Reshaping a nanobody against a translation initiation inhibitor

The starting design is a nanobody with this sequence: EVQLVESGGGLVQPGGSLTLSCAASGFTVGDVISAWYRQAPGKKRELVAGITIDGGIRYMDSVKGRFTISRDNAKNSVYLQMNSLRAEDTAVYYCATFNDGKKQVPGVPDELWGQGTLVTVSS

It sits against the helices and loops of its target, a translation initiation inhibitor: MQRFKFLRTAISVSVLGAAAVVANAAGAQSPNGVKAVNPPGAIKTTGTWGVASRGGDFVFVAGMRGIDPKTNTLVGGDEARIRQAFLNMKLIAESEGAGLQDCTRIVVYVTDMFRFRPLVNKVQEELWGKEPYPPRTIVEVHRLNQDDIMEVEGTFYAPVRK

Predicted starting complex, target first:
């Protein structure tokens, strides 16, 4: 509408702004095309966050902890829990057509760098197999939710076909 | 045969000093991350001090300036010099090593712990 909203210049305006209104509220869609990603088998969120989103050719996976997606409870054992966190991320990336080799970045949060960074390294070697590994930031934090030991977020290149 | 053995714990007065020792067997201590942890009754086990393969050192805030971690590759041992001891330092102290995922030491567990040595600081 070349004539912006409602600043009717002088003549009476009878048109409701419906013609100029983008109907985004009815669809709950991002105006610039960000899409929620929530595949079957992903962990279930219990708060104000989603498991992933797509912006163009990239998929952004939320921070994943070692939650068993079938029970939505923490996996026992430090290494097994760390593995599950990465597998939760992998499942979401695969649902959008990306593999682990399409990971452009991860950020890993641990509550004990000495104890858990080696286990993160071990799990990454198991899952990626060999170089190249994704670019990684790993930081030690004071506390994770539920006093957990580790969390990982990742970004994946998953170009939209067609 | 792969093990860590701590020694040097005991009873000491406030303001006193102790040296804890951790002797490694079955692997070279310079090839792993080494650390001292402690656990007081009813509390979580917490990092006291650690030393990386490349010699990076970290201390928990409450012991910084009082405790010193060191590694002696010739004696295959890790030490914790504890000075100016306080009642709140009373705990079982554990030596631990962690195997780096990229440079795995064959036959050494991902994490290895000693049995612990009791340090009691009391008047």
């Amino acid at each position: 509408m070349q004539r912006f909203k409602f600043l009717r210049t002088a003549i009476s305006v009878s048109v409701l702004g419906a013609a100029a209104v983008v109907a985004n509220a009815a669809g709950a869609q991002s105006p610039n095309g960000v899409k929620a990603v929530n595949p079957p088998g992903a962990i279930k969120t219990t708060g104000t966050w989603g498991v992933a989103s797509r912006g163009g050719d990239f998929v952004f996976v939320a921070g994943m902890r070692g939650i068993d997606p079938k029970t939505n409870t923490l996996v026992g054992g430090d290494e097994a829990r760390i593995r599950q966190a990465f597998l939760n991320m992998k499942l979401i990336a695969e649902s959008e057509g990306a593999g682990l080799q399409d990971c452009t970045r991860i950020v890993v949060y641990v509550t004990d760098m000495f104890r858990f960074r080696p286990l993160v390294n071990k799990v990454q070697e198991e899952l990626w197999g060999k170089e190249p590994y994704p670019p990684r930031t790993i930081v030690e934090v004071h506390r994770l939710n539920q006093d957990d030991i580790m969390e990982v977020e990742g970004t994946f290149y998953a170009p939209v076909r067609k | 045969e792969v093990q860590l053995v701590e020694s040097g714990g005991g009873l000491v007065q406030p303001g006193g000093s102790l040296t804890l020792s951790c002797a490694a067997s079955g692997f070279t201590v310079g090839d792993v991350i080494s650390a001292w942890y402690r656990q007081a009754p009813g509390k979580k086990r917490e990092l006291v001090a650690g030393i990386t393969i490349d010699g990076g050192i970290r201390y928990m805030d409450s012991v910084k300036g009082r405790f010193t971690i060191s590694r002696d590759n010739a004696k295959n041992s890790v030490y914790l010099q504890m000075n100016s001891l306080r009642a709140e330092d009373t705990a079982v102290y554990y030596c631990a090593t962690f195997n780096d995922g990229k440079k795995q030491v064959p036959g050494v567990p991902d994490e290895l712990w000693g049995q612990g040595t009791l340090v009691t600081v009391s008047s």

All structures and outcomes here are computed predictions, untested by experiment. Numbering runs sequentially along each chain, without an antibody scheme.

The binder's Ile33, Leu47, Thr52, Arg58 and Phe98 gather around target Phe114, and its Tyr37 hydrogen-bonds to target Asp112. In CDR3, Asp100, Lys102, Asp110 and Glu111 form salt bridges with target Arg117, Glu131, Lys122 and Arg115, respectively. Every replacement is made in the binder, and each variant is compared with its parent, the best design so far.

What happens with Thr52 to Ile in CDR2, together with Asp100 to Met and Lys102 to Leu in CDR3?

Result: The variant ranks far worse, and no reliable pose emerges. In the parent, Thr52 lies against target Phe114, Asp100 engages target Arg117 and Asn121, and Lys102 pairs with target Glu131. Hydrophobic side chains cannot form those polar links, which may contribute to the loss.

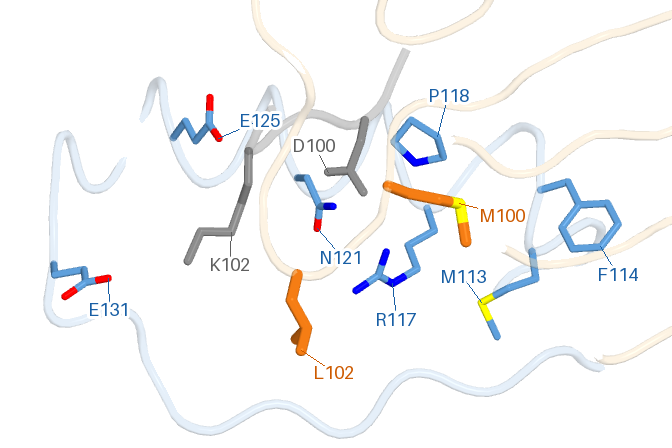
Asp100 to Met and Lys102 to Leu near target Arg117, Asn121 and Glu131, with old side chains gray, new ones orange and target residues blue. Here and below, any dashes link polar atoms that lie close in one sampled model; only those that persist from model to model count as bonds in the text.

How do Asn99 to Gln and Lys102 to Gly, both in CDR3, affect the design?

Result: Predicted affinity decreases. Either amide at position 99 only grazes target Pro118, while Gly102 gives up the salt bridge to target Glu131 for a faint contact with Glu125. Removing that side chain is the likelier cause, although it is not isolated.

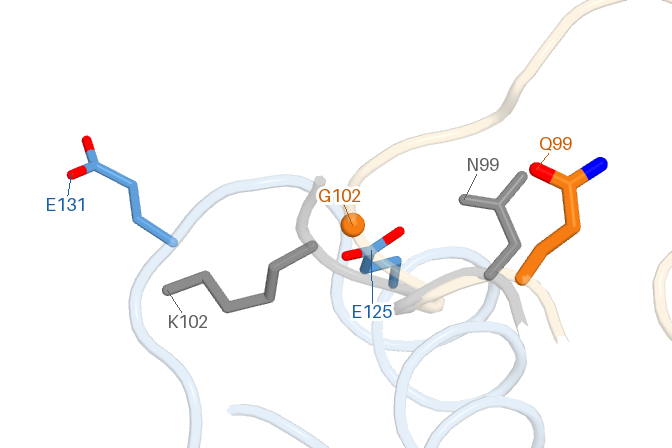
Lys102 to Gly and Asn99 to Gln, with target Glu125 and Glu131.

What follows from Val105 to Arg and Glu111 to Ser in CDR3?

Result: This variant ranks better and becomes the parent. Position 105 has no lasting target contact before or after. Glu111 pairs with target Arg115 but also lies near target Asp78, a like charge, whereas Ser111 engages neither. Relief of that repulsion may outweigh the lost salt bridge, though either replacement could be responsible. In this new parent, Lys102 loses steady contact, and Asp100 and Asp110 only skim the target.

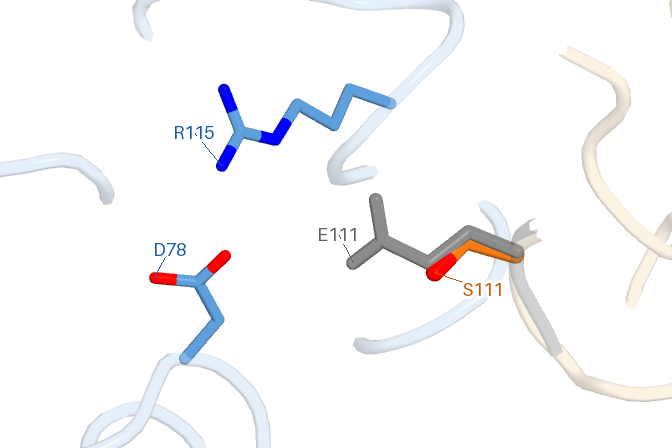
Glu111 to Ser beside target Asp78 and Arg115.

How does CDR3 respond to Gln104 to Arg, Arg105 to Val, Asp110 to Asn and Ser111 to Glu?

Result: Predicted affinity falls. Where Gln104 brushes target Lys122, Arg104 rests against it and pairs with target Glu125. Asn110 makes only light contacts. However, both earlier replacements are undone, returning Glu111 to target Arg115 and Asp78, and this reversal may cost more than the new contacts provide.

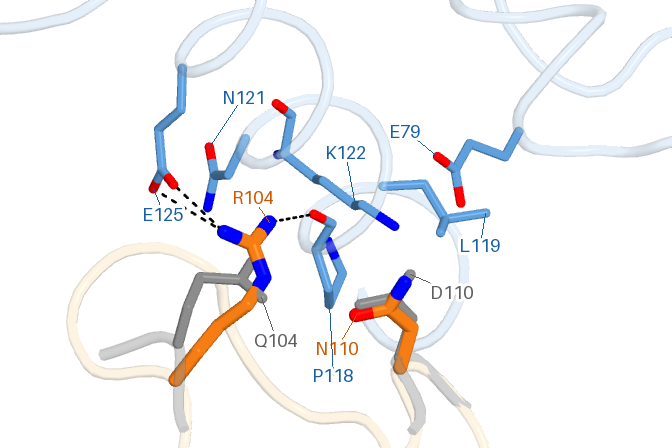
Asp110 to Asn and Gln104 to Arg, with target Glu79, Leu119, Lys122 and Glu125.

What is the effect of Gly50 to Ala and Arg58 to Ile in CDR2, plus Phe98 to Leu and Lys102 to Gly in CDR3?

Result: The combination is predicted to be severely damaging. The parent's Gly50 grazes target Phe114, Arg58 packs against it, and Phe98 rests on target Arg115. Disturbing this cluster is a plausible cause, but the variant cannot be placed reliably enough to show it.

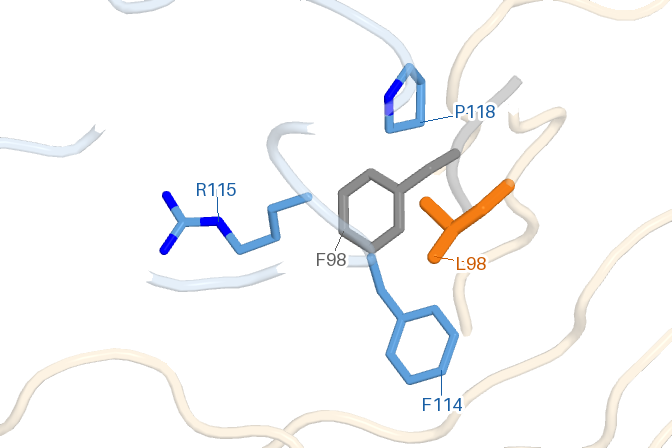
Phe98 to Leu near target Phe114, Arg115 and Pro118.

Where does a variant with Phe98 to Tyr, Gly101 to Lys and Gln104 to Asp, all in CDR3, rank?

Result: It ranks far worse, with no dependable pose. Tyrosine adds a hydroxyl to the ring that meets target Arg115, and lysine replaces a flexible glycine that has no steady contact. Asp104 adds charge where glutamine brushes target Lys122. Any of these could contribute.

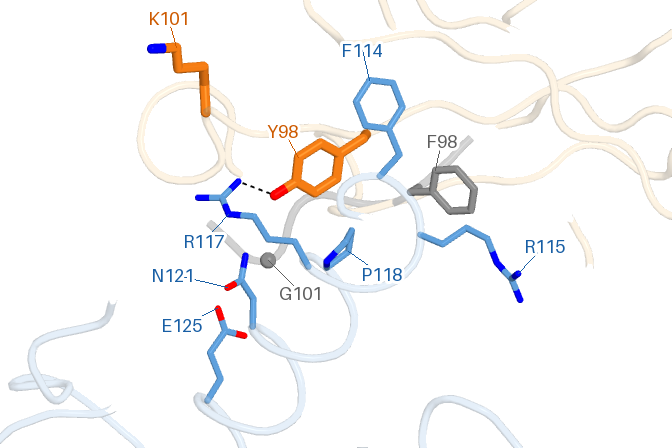
Phe98 to Tyr and Gly101 to Lys, with target Phe114, Arg115, Asn121 and Glu125.

What comes of Gly50 to Met in CDR2, with Gly101 to Leu, Lys102 to Tyr and Gln104 to Trp in CDR3?

Result: Predicted affinity falls steeply, and the binding arrangement becomes uncertain. These positions touch the target lightly or not at all in the parent, so lost contacts explain little. Methionine might crowd target Phe114, or the added bulk might alter the shape of CDR3.

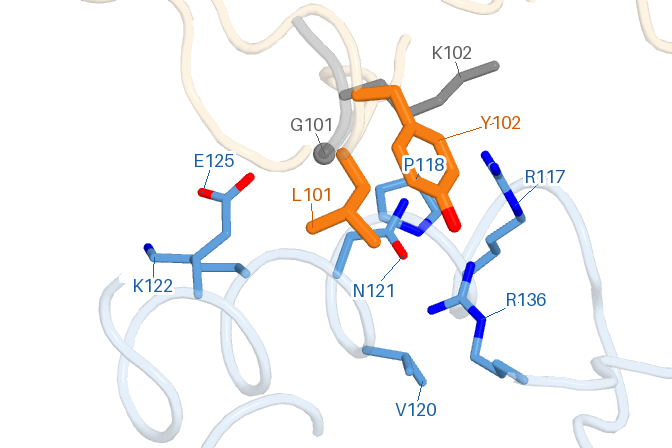
Gly101 to Leu and Lys102 to Tyr, overlaid on the parent's pose near target Asn121, Lys122 and Glu125.

How does the design fare with Gly50 to Gln in CDR2, and Asp100 to Pro and Gly101 to Asp in CDR3?

Result: It ranks far worse and lacks a trustworthy pose. Glutamine needs room beside target Phe114 that glycine does not. Proline restricts the backbone where Asp100 skims target Pro118, and replacing Gly101 removes more freedom. Crowding and loop strain are both possible.

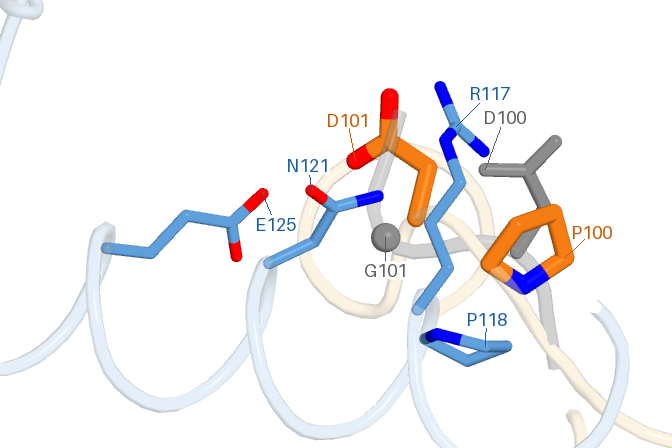
Asp100 to Pro and Gly101 to Asp, overlaid on the parent's pose beside target Arg117, Pro118 and Asn121.

What do Asn99 to Ser, Gly101 to Arg, Gln104 to His and Asp110 to Gly do in CDR3?

Result: They are predicted to be damaging. Faint contacts with target Lys122 and Glu79 disappear, while Ser99 grazes target Pro118 and Arg101 grazes target Glu125. Framework Lys44 even gains a salt bridge to target Asp147, so the contacts do not explain the decline.

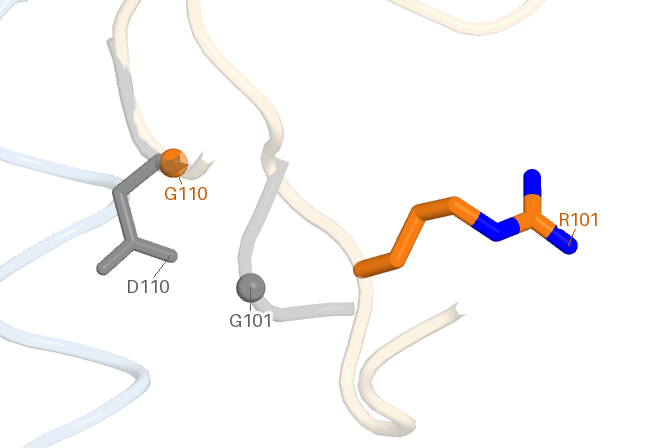
Gly101 to Arg and Asp110 to Gly, with the parent overlaid on the variant's pose and no target residue near enough to draw.

What happens when Thr52 to Trp in CDR2 joins Phe98 to Glu and Gly101 to Glu in CDR3?

Result: Predicted affinity decreases sharply, leaving no reliable complex. Tryptophan is much larger than the threonine bordering target Phe114, and Glu98 removes the ring lying on target Arg115. A carboxylate might seem a natural partner for arginine, but probably substitutes poorly for that broad packing surface.

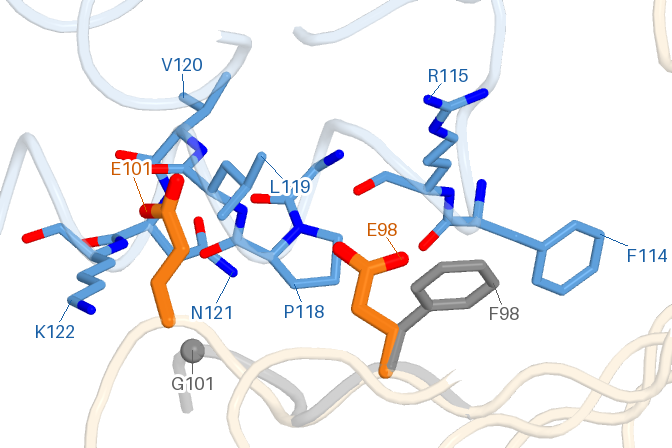
Phe98 to Glu and Gly101 to Glu, overlaid on the parent's pose near target Phe114, Arg115 and Asn121.

How does the CDR3 pair Phe98 to Asp and Asp100 to Tyr compare with the parent?

Result: The variant ranks far worse, and its placement is unresolved. A short acid replaces the ring against target Arg115, while a large ring replaces the acid near target Pro118. The new aromatic group apparently cannot stand in for the old one, and may itself fit badly.

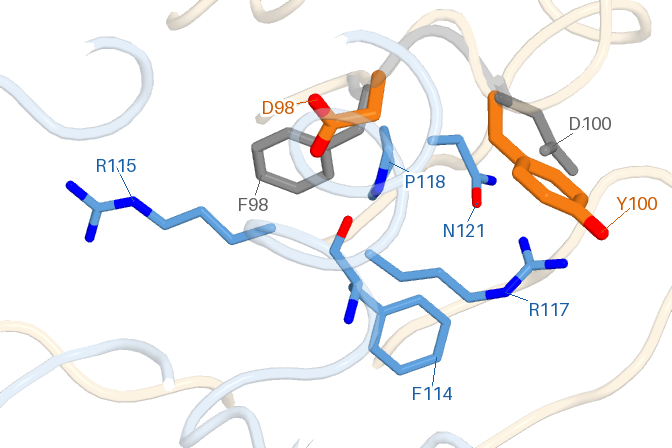
Phe98 to Asp and Asp100 to Tyr, overlaid on the parent's pose beside target Arg115, Arg117 and Pro118.

What about Gly50 to Ile in CDR2 with Phe98 to Glu in CDR3?

Result: This pair is predicted to be strongly damaging, again without a credible pose. It adds branched bulk beside target Phe114 and removes aromatic packing on target Arg115. Both changes affect the same patch, and their effects cannot be separated.

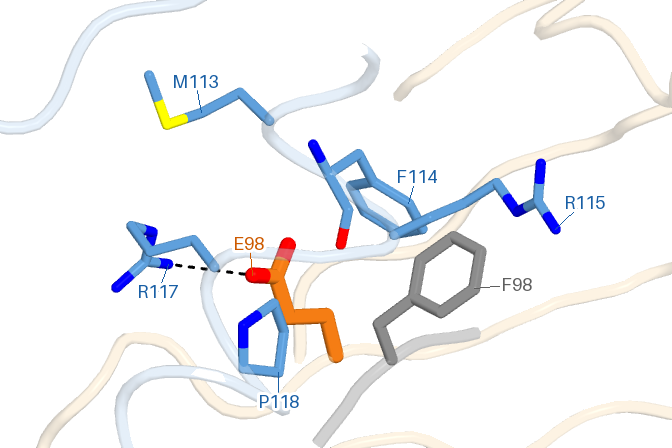
Phe98 to Glu near target Phe114, Arg115 and Pro118.

How do Ile33 to Trp in CDR1, Ile51 to Ser in CDR2 and Gln104 to His in CDR3 work together?

Result: The variant ranks worse. Trp33 extends the packing on target Phe114 to Met113 and Arg117, and the binder gains hydrogen bonds to target Asn121 and Glu125. Ser51 still grazes target Phe114, and His104 loses only a light touch on target Lys122. These contacts do not account for the result; replacing Ile51 might weaken the nanobody's own packing.

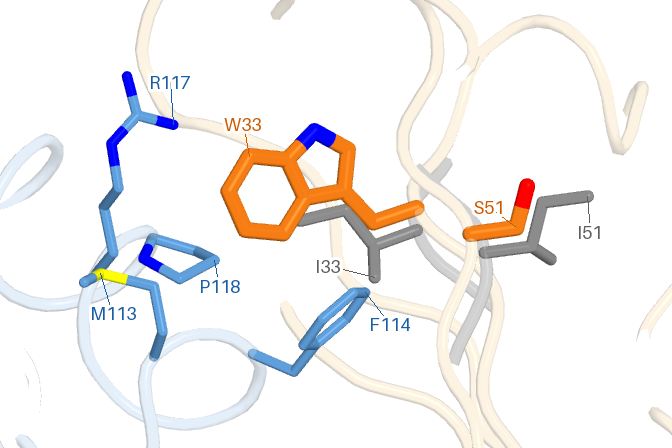
Ile33 to Trp and Ile51 to Ser, with target Met113, Phe114 and Arg117.

What do Phe98 to Tyr and Gly101 to Lys do when the rest of CDR3 is unchanged?

Result: Predicted affinity falls sharply, and no convincing pose is found. The earlier loss with this pair therefore does not require Asp104. The hydroxyl may fit poorly near target Arg115, or lysine may disturb the loop.

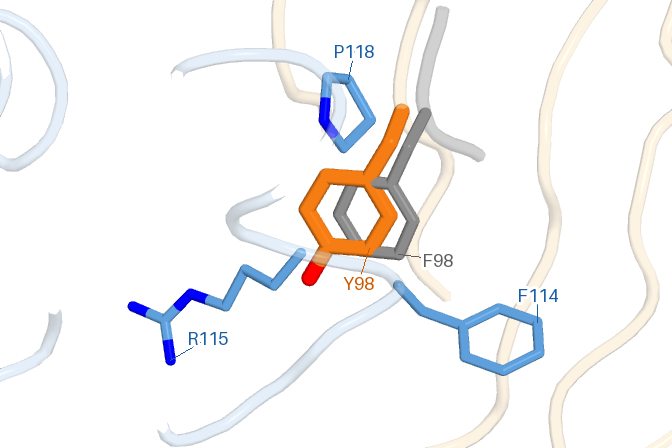
Phe98 to Tyr beside target Phe114, Arg115 and Pro118.

What is the outcome of Gly56 to Val in CDR2, with Lys102 to Tyr and Asp110 to Thr in CDR3?

Result: Predicted affinity rises, and all three replacements are carried forward. Whereas Asp110 only brushes the like-charged target Glu79, Thr110 settles against target Pro118, Leu119 and Lys122. A neutral side chain with a methyl group plausibly suits that partly nonpolar surface. Tyr102 lightly reaches target Glu125 and Glu131, and Val56 makes no steady contact. Elsewhere, Lys44 pairs with target Asp147, and Asp100 packs against target Pro118 and hydrogen-bonds to Asn121. The gain cannot be assigned to one replacement.

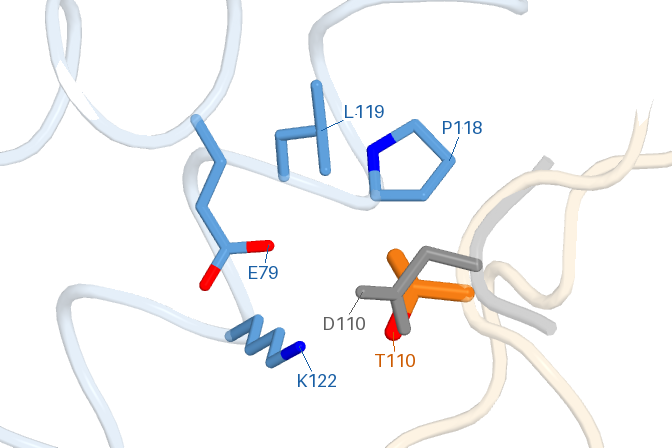
Asp110 to Thr, with target Glu79, Pro118, Leu119 and Lys122.

What follows from Asn99 to Gln, Gly101 to Ser, Lys103 to Pro and Gly107 to Pro in CDR3?

Result: The set is predicted to be advantageous and is kept. Gln99 still grazes target Pro118, Pro103 loses a faint contact with target Glu125, and Ser101 and Pro107 have no lasting contacts. The binder's Arg105, however, now forms a salt bridge with Glu125. Adding prolines and removing glycines may stiffen the loop in a shape that presents this arginine.

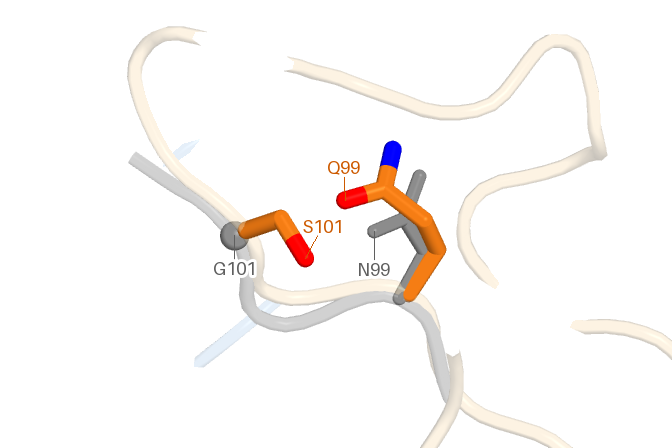
Asn99 to Gln and Gly101 to Ser, with no target residue close enough to appear.

This last variant is the best overall and ranks far better than the starting design, with a confidently predicted interface. It carries Gly56 to Val, Asn99 to Gln, Gly101 to Ser, Lys102 to Tyr, Lys103 to Pro, Val105 to Arg, Gly107 to Pro, Asp110 to Thr and Glu111 to Ser.

Its sequence is: EVQLVESGGGLVQPGGSLTLSCAASGFTVGDVISAWYRQAPGKKRELVAGITIDGVIRYMDSVKGRFTISRDNAKNSVYLQMNSLRAEDTAVYYCATFQDSYPQRPPVPTSLWGQGTLVTVSS

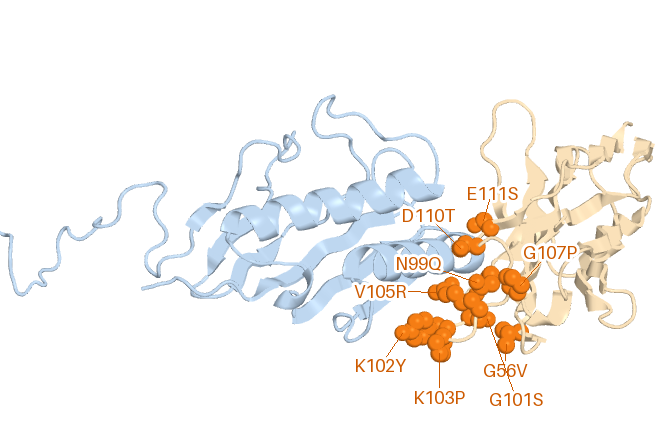
The final complex, with the target pale blue, the binder pale orange and side chains that differ from the start as orange spheres.

The predictions favor a binder that surrounds target Phe114 with packing surfaces, supplied here by Ile33, Leu47, Thr52, Arg58 and Phe98. They also favor aromatic side chains against target Arg115, namely Phe98 and framework Trp113 and Tyr37, the last of which hydrogen-bonds to target Asp112.

Along CDR3, the favored arrangement has an acid at position 100 for target Arg117 and Asn121, and a tyrosine at 102 that packs against target Glu125 and Tyr133 and hydrogen-bonds to Glu131. Arginine at 105 meets target Glu125, possibly helped by a stiffer loop. Small neutral residues at 110 and 111 appear preferable to acids near target Glu79 and Asp78, with threonine at 110 adding packing.

The predictions argue against replacing the binder's Phe98 or enlarging its Gly50, since every variant that does either ranks far worse, although always alongside other replacements. They also discourage trading Asp100 for a hydrophobic or aromatic residue, with the same caveat. Extra contacts alone are not enough, because several variants gain them while predicted affinity falls.